Shaping a minibinder against replication factor A protein 3

The starting design is a 71-residue minibinder with three helices, modelled against replication factor A protein 3 from Chytridiomycetes. Every structure here is a prediction, and every verdict on binding is drawn from those predictions, with nothing measured.

Target sequence: MNTPRVNSELIGNFKGKTVRIVGRVLSSMEDGTTILESSDGGQVKVKLTSTNGFQQDLYVEVIGKVESDMSIIESSTVEFGDAMDIDSYNKMVLLSLQFPDLF

Starting binder: MLEGMSEEERRKLEAFERFVEEIREIAKNMSRGTRILIIEAIKEAAFEGEGSEERREALKELYEELKEELQ

Predicted starting complex, target first:
């Protein structure tokens, strides 16, 4: 099952679908509401289900379902360190969408 | 034999070859930790994607190449 990789500009094309997004944590609240800075610099709201939150400025990968309000209901996460070549990851996101039968 | 290909087929072949080379360049310039995201994407496309067998086989080779470079 393909889980397309997206950034903030692309999320609206994937409402109702499960996507994969990487970003830097800008804030994470006690109710599970988390704001990520996506690989294109835009902000994405994520509602966490499997954890209570993240430390600010960590890079994380979130897999989750895109809701009608453009937020993501998270189903899993992977934490990375506080440094990532996020612009190169964004290029990979855009390249992967040129081949939707593979990605 | 490229002479048997339509222009559309040639463009698709060239686009895929550029894609593979661009991924190779991106992975080479990323930190070790962030390369995992690229490698995971290539692995999923190669083994779980619905693309042609030729494209998936090329991605399997790229995946193995990128894994070796992590060593």
């Amino acid at each position: 099952m393909n889980t397309p990789r997206v950034n903030s500009e692309l999320i609206g094309n994937f409402k109702g679908k499960t996507v994969r997004i990487v970003g830097r944590v800008l804030s994470s609240m006690e109710d599970g509401t988390t704001i990520l800075e996506s690989s294109d610099g835009g902000q994405v709201k994520v509602k966490l289900t499997s954890t209570n939150g993240f430390q600010q400025d960590l890079y994380v990968e979130v897999i989750g379902k895109v809701e009608s309000d453009m937020s993501i209901i998270e189903s899993s996460t992977v934490e990375f360190g506080d440094a990532m070549d996020i612009d190169s990851y964004n290029k990979m996101v855009l390249l992967s969408l040129q081949f939707p039968d593979l990605f | 034999m490229l002479e048997g290909m339509s222009e559309e087929e040639r463009r698709k072949l060239e686009a895929f070859e550029r894609f593979v080379e661009e991924i190779r360049e991106i992975a080479k310039n990323m930190s070790r930790g962030t390369r995992i995201l690229i490698i995971e994407a290539i692995k999923e496309a190669a083994f779980e994607g619905e693309g042609s067998e030729e494209r998936r086989e090329a991605l399997k080779e790229l995946y193995e190449e990128l894994k070796e470079e992590l060593q």

The binder's first helix lies along the target helix that carries Ser88, Lys91, Met92 and Leu95. Its second helix covers a hydrophobic patch around the target's Val22, Phe80, Met84 and Tyr89, and places Glu44 against the target's Arg5 and Arg20. The following loop and third helix meet the target's tail, from Phe99 to Phe103.

Each candidate is built on the best design so far, called the reference, and compared with it. Substitutions are always in the binder, and any residue numbered above 71 belongs to the target.

1. What does A15K/A41I do? The modelled interface is about as good as before. Lys15 reaches the target's Gln98 and Phe99, where alanine only grazed Phe99. Ile41 keeps alanine's contacts with the target's Arg5 and Met92 and adds Phe103. Meanwhile the binder's Met30 loses Tyr89 and its Leu37 loses Met84, which may offset the gains. The starting design remains the reference.

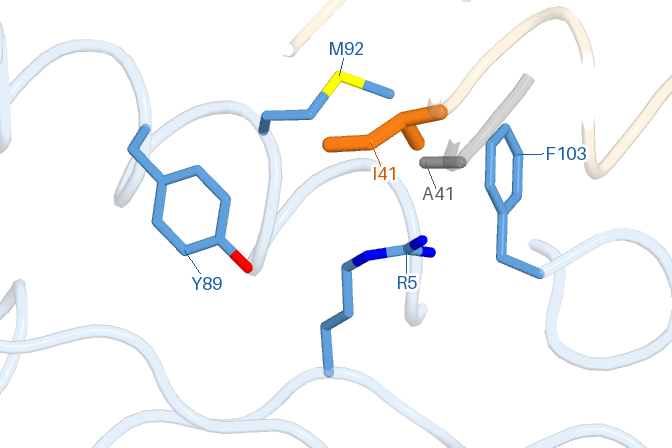
A41I beside the target's Arg5, Tyr89, Met92 and Phe103, with the old side chain in gray, the new one in orange and target residues in blue. The close-ups each come from a single predicted structure, whose polar contacts are dashed; the text counts only contacts that most of the models share.

2. How does F19Y/A41H fare? Predicted binding is essentially unchanged. Tyr19 keeps phenylalanine's contacts with the target's Leu95, Phe99 and Phe103, and its hydroxyl allows a hydrogen bond to Ser96. His41 also bonds to Ser96 and reaches Phe103. Burying a polar group means stripping away its water, so the new bonds may only repay that cost. Neither substitution is kept.

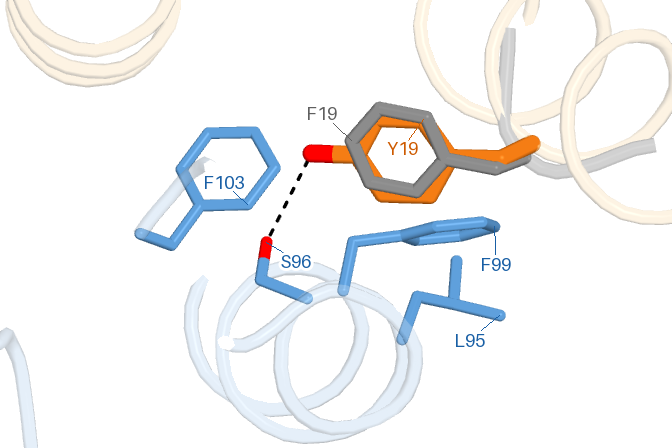
F19Y with the target's Leu95, Ser96, Phe99 and Phe103.

3. What happens with A45L/E50P/R55A? The modelled interface deteriorates sharply, and the binder can no longer be placed with confidence. In the reference, Ala45 sits against the target's Leu102 and Phe103, Glu50 makes a backbone hydrogen bond with Asp101, and Arg55 lies on Phe99 and Leu102. Leucine could crowd the tail, proline lacks a backbone NH and restricts the loop, and alanine has little reach. Any of these could be responsible, and all are dropped.

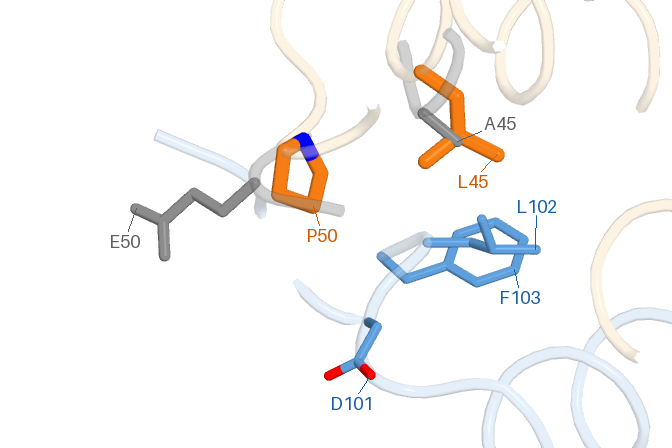
A45L and E50P with the target's Asp101, Leu102 and Phe103.

4. Where does A15R/G49S lead? This candidate is predicted to bind far better. Arg15 hydrogen-bonds to the backbone of the target's Gln98, beyond alanine's reach. Ser49 settles against Leu102, which glycine only brushed. At the other end of the interface, the binder's unchanged Ser31 gains backbone and side-chain hydrogen bonds to Asp85. Firmer anchoring at both ends plausibly explains the gain, though the two substitutions cannot be credited separately. Both enter the new reference.

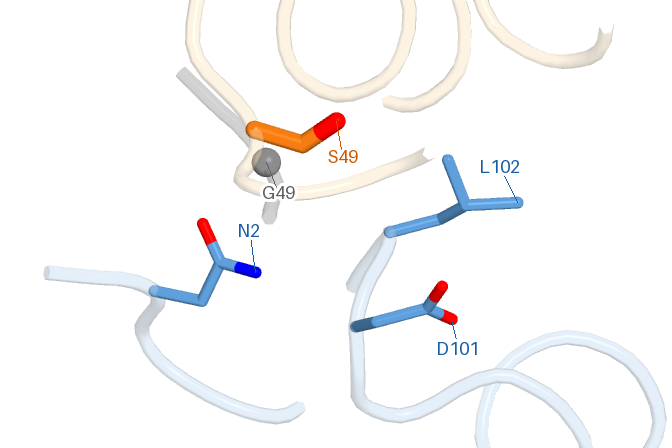
G49S with the target's Asn2, Asp101 and Leu102.

5. What comes of S31N/A41V? The modelled interface deteriorates. Asn31 only skims the target's Ala83, Met84 and Asp85, giving up serine's hydrogen bonds. Val41 adds Phe103 to alanine's contacts. Asparagine can donate hydrogen bonds too, but its longer side chain may not suit the spacing to Asp85. The reference stands.

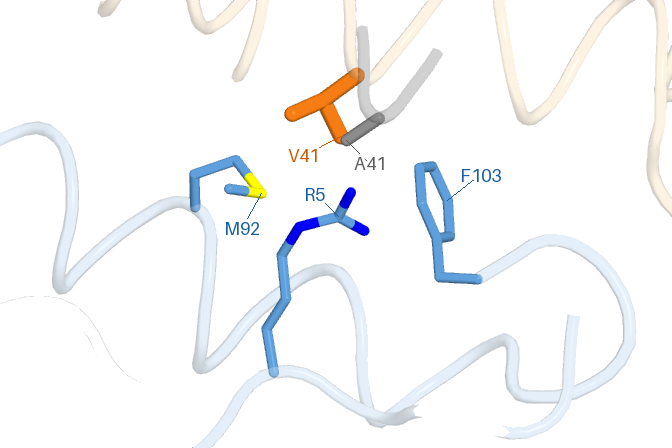
A41V with the target's Arg5, Met92 and Phe103.

6. How does the binder respond to K12Y/F19V/I23F? It is predicted to bind much worse. Tyr12 finds the target's Phe99, where lysine had no lasting contact. Val19 retains Phe99 but loses Leu95 and Phe103, which Phe23 picks up along with Ser96, beyond isoleucine's contact with Met92. The binder's Ser31 loses its bonds to Asp85, suggesting that the redistributed bulk changes how the binder sits. The candidate is set aside.

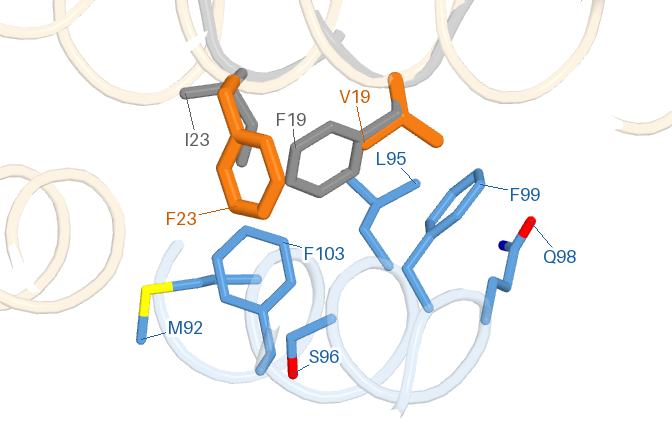
F19V and I23F with the target's Met92, Leu95, Ser96, Gln98, Phe99 and Phe103.

7. And K12Y/F19V/I26L? Predicted binding is worse than the reference's. Tyr12 meets the target's Phe99 and hydrogen-bonds to Asp101, Val19 gives up Phe103, and Leu26 touches Ser88 and Lys91 just as isoleucine did. The binder's Ala41 loses the target's Arg5 and Met92, and its Arg55 loses Phe99. The setback is smaller than in candidate 6, hinting that I26L is easier to accommodate than I23F in this combination. Nothing carries forward.

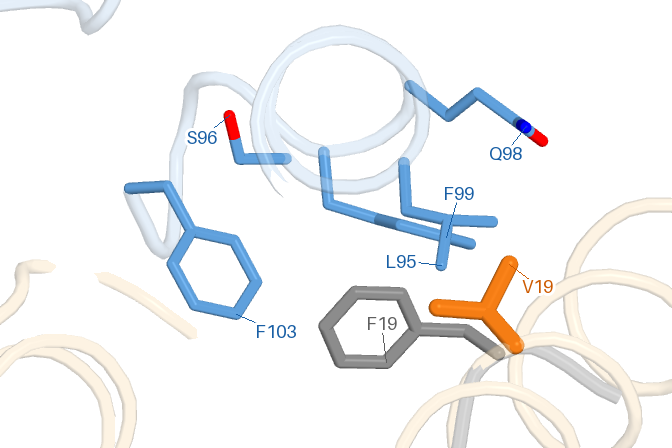
F19V with the target's Leu95, Ser96, Gln98, Phe99 and Phe103.

8. What about K12Y/S31N/A41V? The modelled interface deteriorates badly. As in candidate 5, Asn31 forfeits the bonds to the target's Asp85 and Val41 adds Phe103. The only extra substitution is K12Y, so tyrosine appears to deepen the loss despite contacting Phe99 and bonding to Asp101. The binder's Arg55 again leaves Phe99, perhaps because the two compete for the tail. The reference is unchanged.

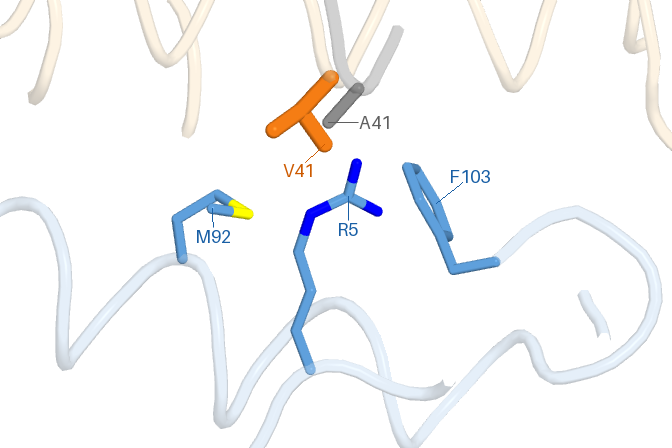
A41V near the target's Arg5, Met92 and Phe103.

9. What is the effect of I23F/I26L? The candidate is predicted to bind worse. Phe23 extends from the target's Met92 to Leu95 and Phe103, and Leu26 adds Met92 to Ser88 and Lys91. Yet the binder's Ala41 loses Met92, and Ser31 lets go of Asp85. Extra hydrophobic contact in the middle seems to come at the expense of the polar anchor. Both isoleucines stay.

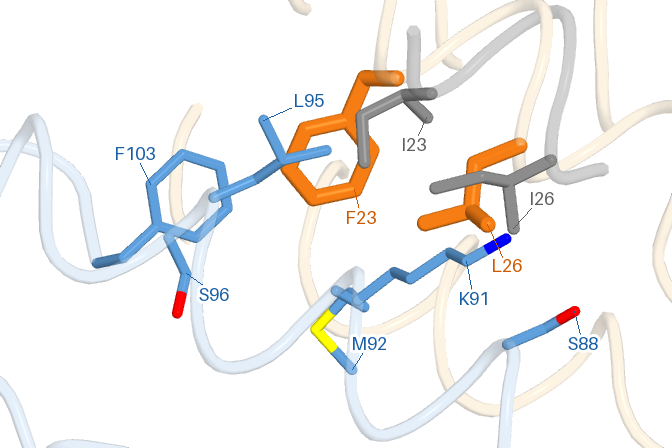
I26L and I23F with the target's Ser88, Lys91, Met92, Leu95, Ser96 and Phe103.

10. How does R15L/A41I compare? The modelled interface deteriorates. Leucine's side chain cannot replace arginine's hydrogen bond to the target's Gln98 backbone, and it hardly reaches Phe99. Ile41 adds Phe103, but the binder's Leu37 loses Met84, as it did in candidate 1, and Ser31 loses its bonds to Asp85. Both ends appear to loosen, and the pair is discarded.

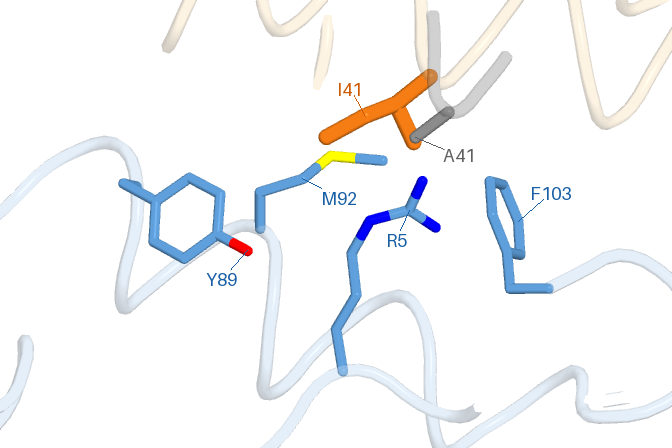
A41I with the target's Arg5, Tyr89, Met92 and Phe103.

11. What does K28R/A41V bring? Binding is predicted to be worse. Neither lysine nor arginine at position 28 holds any consistent contact with the target, which makes Val41 the likelier cause, though it is not tested alone. Valine reaches Phe103, while the binder's Leu37 loses Met84 and Ser31 loses its bonds to Asp85. A branched side chain here may nudge the second helix out of place. The reference stays.

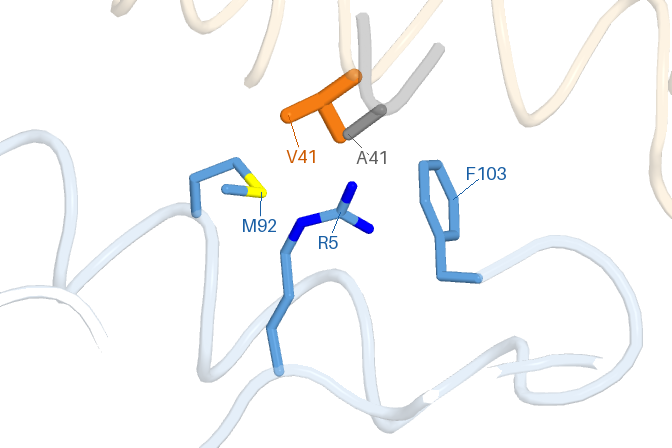
A41V alongside the target's Arg5, Met92 and Phe103.

12. How does F16I/F19Y turn out? The modelled interface deteriorates. Ile16 touches the target's Phe99 and Leu102 as phenylalanine did, and Tyr19 again adds a hydrogen bond to Ser96. Farther off, the binder's Met30 leaves Ser88, and Ser31 trades its earlier Asp85 bonds for one to that residue's backbone. The local contacts do not explain the decline, although the distant rearrangement might. Neither substitution is adopted.

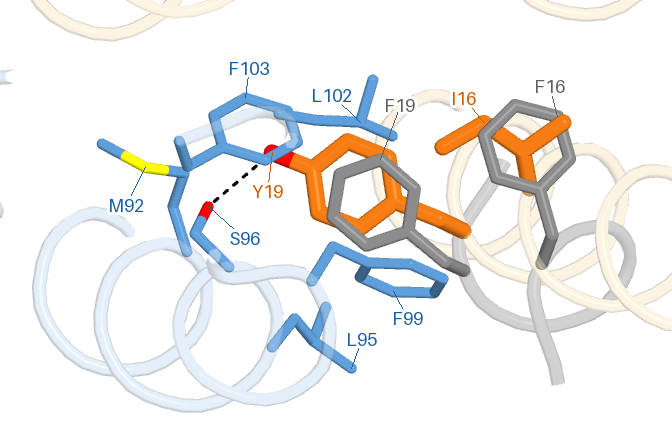
F19Y and F16I with the target's Met92, Leu95, Ser96, Phe99, Leu102 and Phe103.

13. What follows from A41L/E50I/R55L? The candidate is predicted to bind far worse. Leu41 adds the target's Phe103, but Ile50 and Leu55 make no stable contact. Gone are Glu50's backbone bond with Asp101, Arg55's salt bridge to the same residue, and its contacts with Phe99 and Leu102. The binder's Arg15 now pairs with Asp101, while Ser31 releases Asp85. The acidic spot in the tail probably needs its original polar partners, and the reference keeps them.

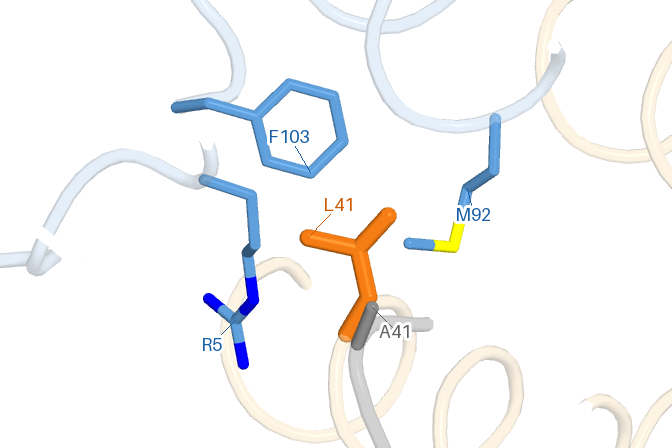
A41L with the target's Arg5, Met92 and Phe103.

14. What happens with F19A/T34S/I42V? The modelled interface improves. Ser34 keeps threonine's hydrogen bond to the backbone of the target's Asp85 and adds one to its side chain. Ala19 still touches Leu95 and Phe99 but gives up Phe103, which Val42 now only grazes. The binder's Ile23 gains Leu95 and Met30 gains Asp85 and Tyr89, although Ala41 loses the target's Arg5 and Met92. All three side chains are smaller, which may let the binder settle more snugly around Asp85. Together they form the new reference.

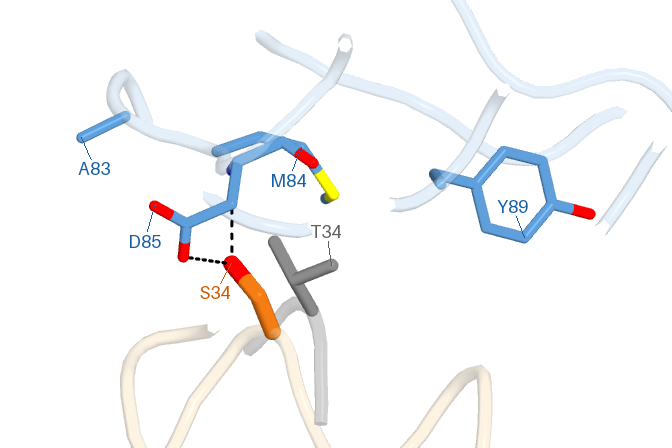
T34S with the target's Ala83, Met84, Asp85 and Tyr89.

15. What does A19P/E44D change? Predicted binding becomes much worse. Pro19 exchanges the target's Leu95 for Leu102 while keeping Phe99. Asp44 preserves the salt bridges to the target's Arg5 and Arg20, but the binder's Ser31 loses its Asp85 bonds and Met30 leaves Tyr89. Proline may distort the first helix, or the shorter acid may pull the binder out of position. Neither is retained.

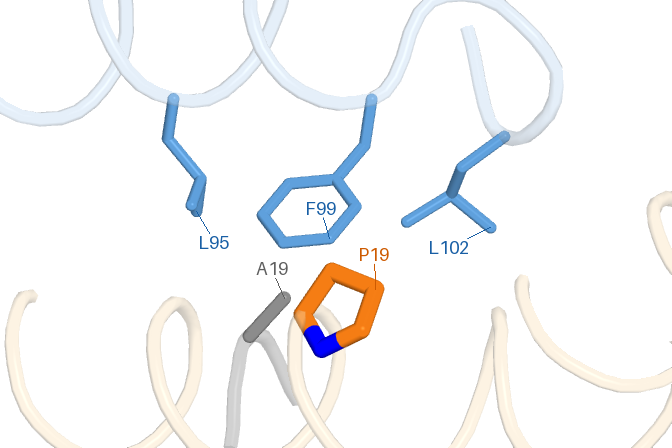
A19P with the target's Leu95, Phe99 and Leu102.

16. How does S34T/A41V perform? The modelled interface deteriorates. Thr34 bonds to the side chain of the target's Asp85 and touches Met84, but lacks serine's bond to the Asp85 backbone. Val41 adds the target's Arg5 and Met92 to Phe103, while the binder's Met30 loses Tyr89. The result fits a preference for small residues on this face of the second helix, without showing which position matters more. Ser34 and Ala41 remain.

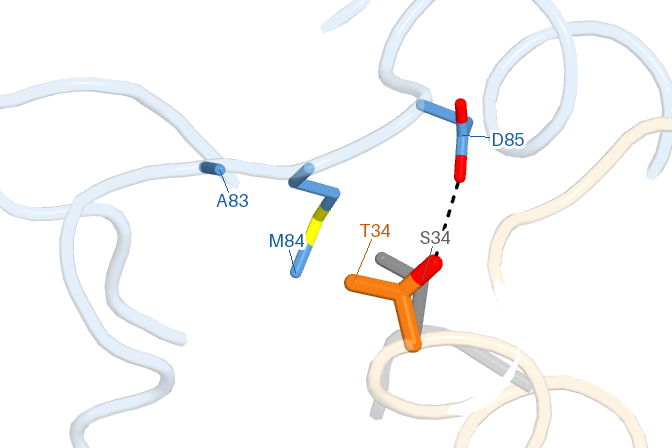
S34T with the target's Ala83, Met84 and Asp85.

17. Where does A19V/I23F/S31N leave the design? It is predicted to bind far worse. Val19 and Phe23 touch the same target residues as the smaller side chains they replace. Asn31 again fails to bond to Asp85, and the binder's Ser34 loses its bonds there too. The added bulk finds no new partners, and the loss of that hydrogen-bond network is a likely cause. The reference holds.

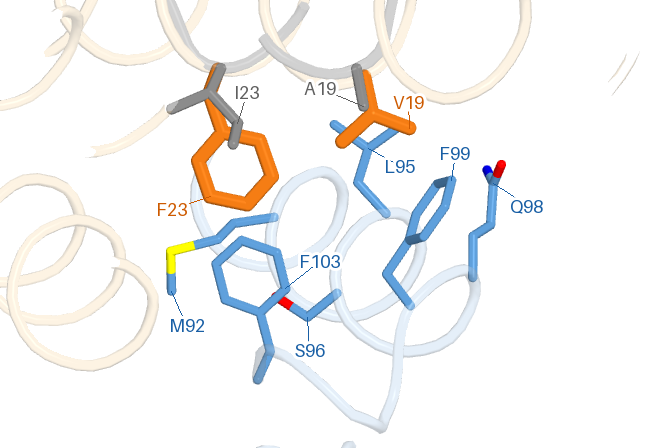
I23F and A19V with the target's Met92, Leu95, Ser96, Gln98, Phe99 and Phe103.

18. What comes of I36V/L59W? The modelled interface deteriorates severely. Val36 almost loses the contact isoleucine made with the target's Phe80. Trp59 touches Leu102, as leucine did, but the binder's Ser49 leaves that residue, and Glu50 and Gly51 lose their backbone bonds with Asp101. The large ring may be prying the loop from the tail. Both substitutions are dropped.

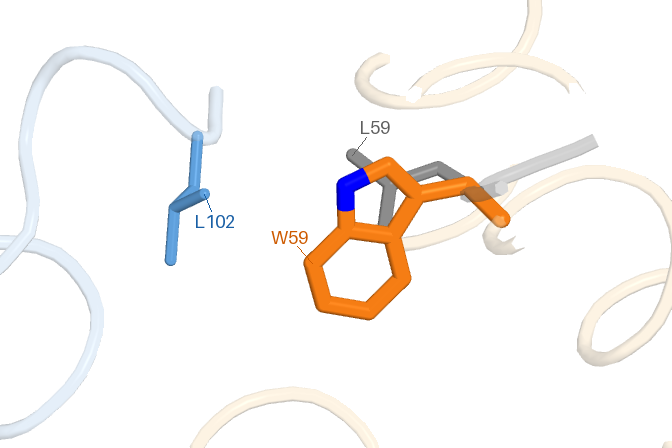
L59W with the target's Leu102.

19. What does S31V/A41F/E44K do? This candidate is predicted to bind much worse. Phe41 spreads from the target's Phe103 to its Arg5, Tyr89, Met92, Val93 and Ser96. However, Val31 has no hydroxyl and loses the bonds to Asp85, as does the binder's Ser34. Lys44 reverses the charge and breaks the salt bridges to the target's Arg5 and Arg20. The wider hydrophobic contact apparently cannot make up for these losses, and the reference is kept.

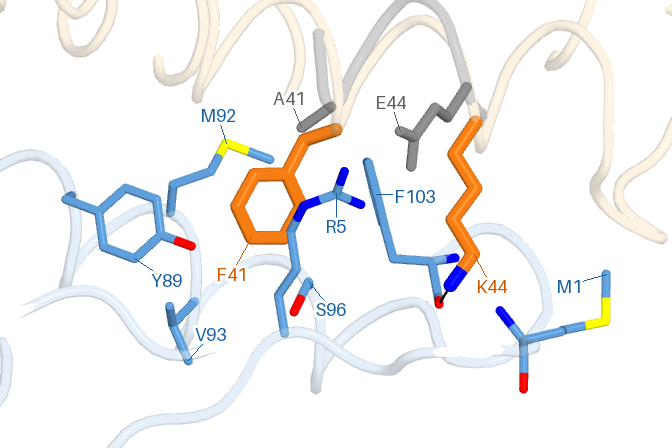
A41F and E44K with the target's Met1, Arg5, Tyr89, Met92, Val93, Ser96 and Phe103.

The best design overall is candidate 14, which carries A15R/F19A/T34S/I42V/G49S relative to the start. It is predicted to bind far better than the starting design, and its interface is modelled with confidence.

Final binder: MLEGMSEEERRKLERFERAVEEIREIAKNMSRGSRILIIEAVKEAAFESEGSEERREALKELYEELKEELQ

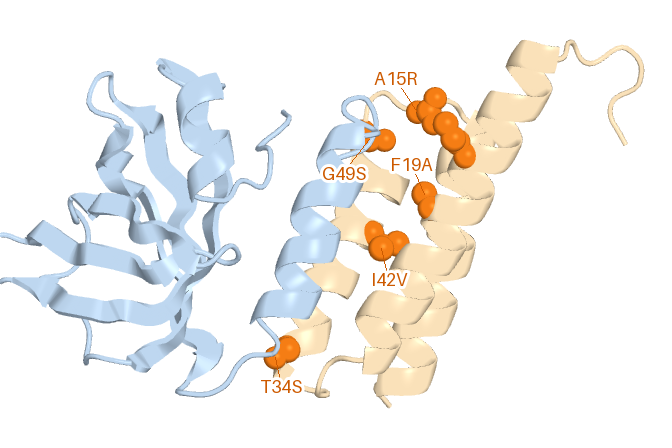
The final complex, with the target in pale blue, the binder in pale orange and side chains that differ from the start as orange spheres.

What does this target want from a binder? The predictions favor polar anchors around a hydrophobic middle. At the target's Asp85, that means small hydroxyl side chains at binder positions 31 and 34. At the tail, it means a loop whose backbone at positions 50 and 51 meets Asp101, with Ser49 against Leu102 and Arg55 forming a salt bridge to Asp101. Arg15 is favored nearby, and an acidic Glu44 suits the target's Arg5 and Arg20.

Between these anchors, the models favor moderate bulk. The binder's Ile23, Ile26, Met30 and Ile38 follow the target helix, Ile36 and Leu37 cover the patch around Phe80, and Phe16, Ala45 and Leu59 hold the tail's hydrophobic side chains. Positions 19, 41 and 42 can be small. Larger residues at 41 add contacts, but no candidate carrying one is predicted to bind better.

The predictions disfavor designs with aromatics at 12, 23 or 59, proline at 19 or 50, asparagine or valine at 31, a positive charge at 44, or no arginine at 55. These were tested in combinations, so individual blame is mostly uncertain. The most common warning sign is a new contact that arrives while the hydrogen bonds to Asp85 or Asp101 disappear.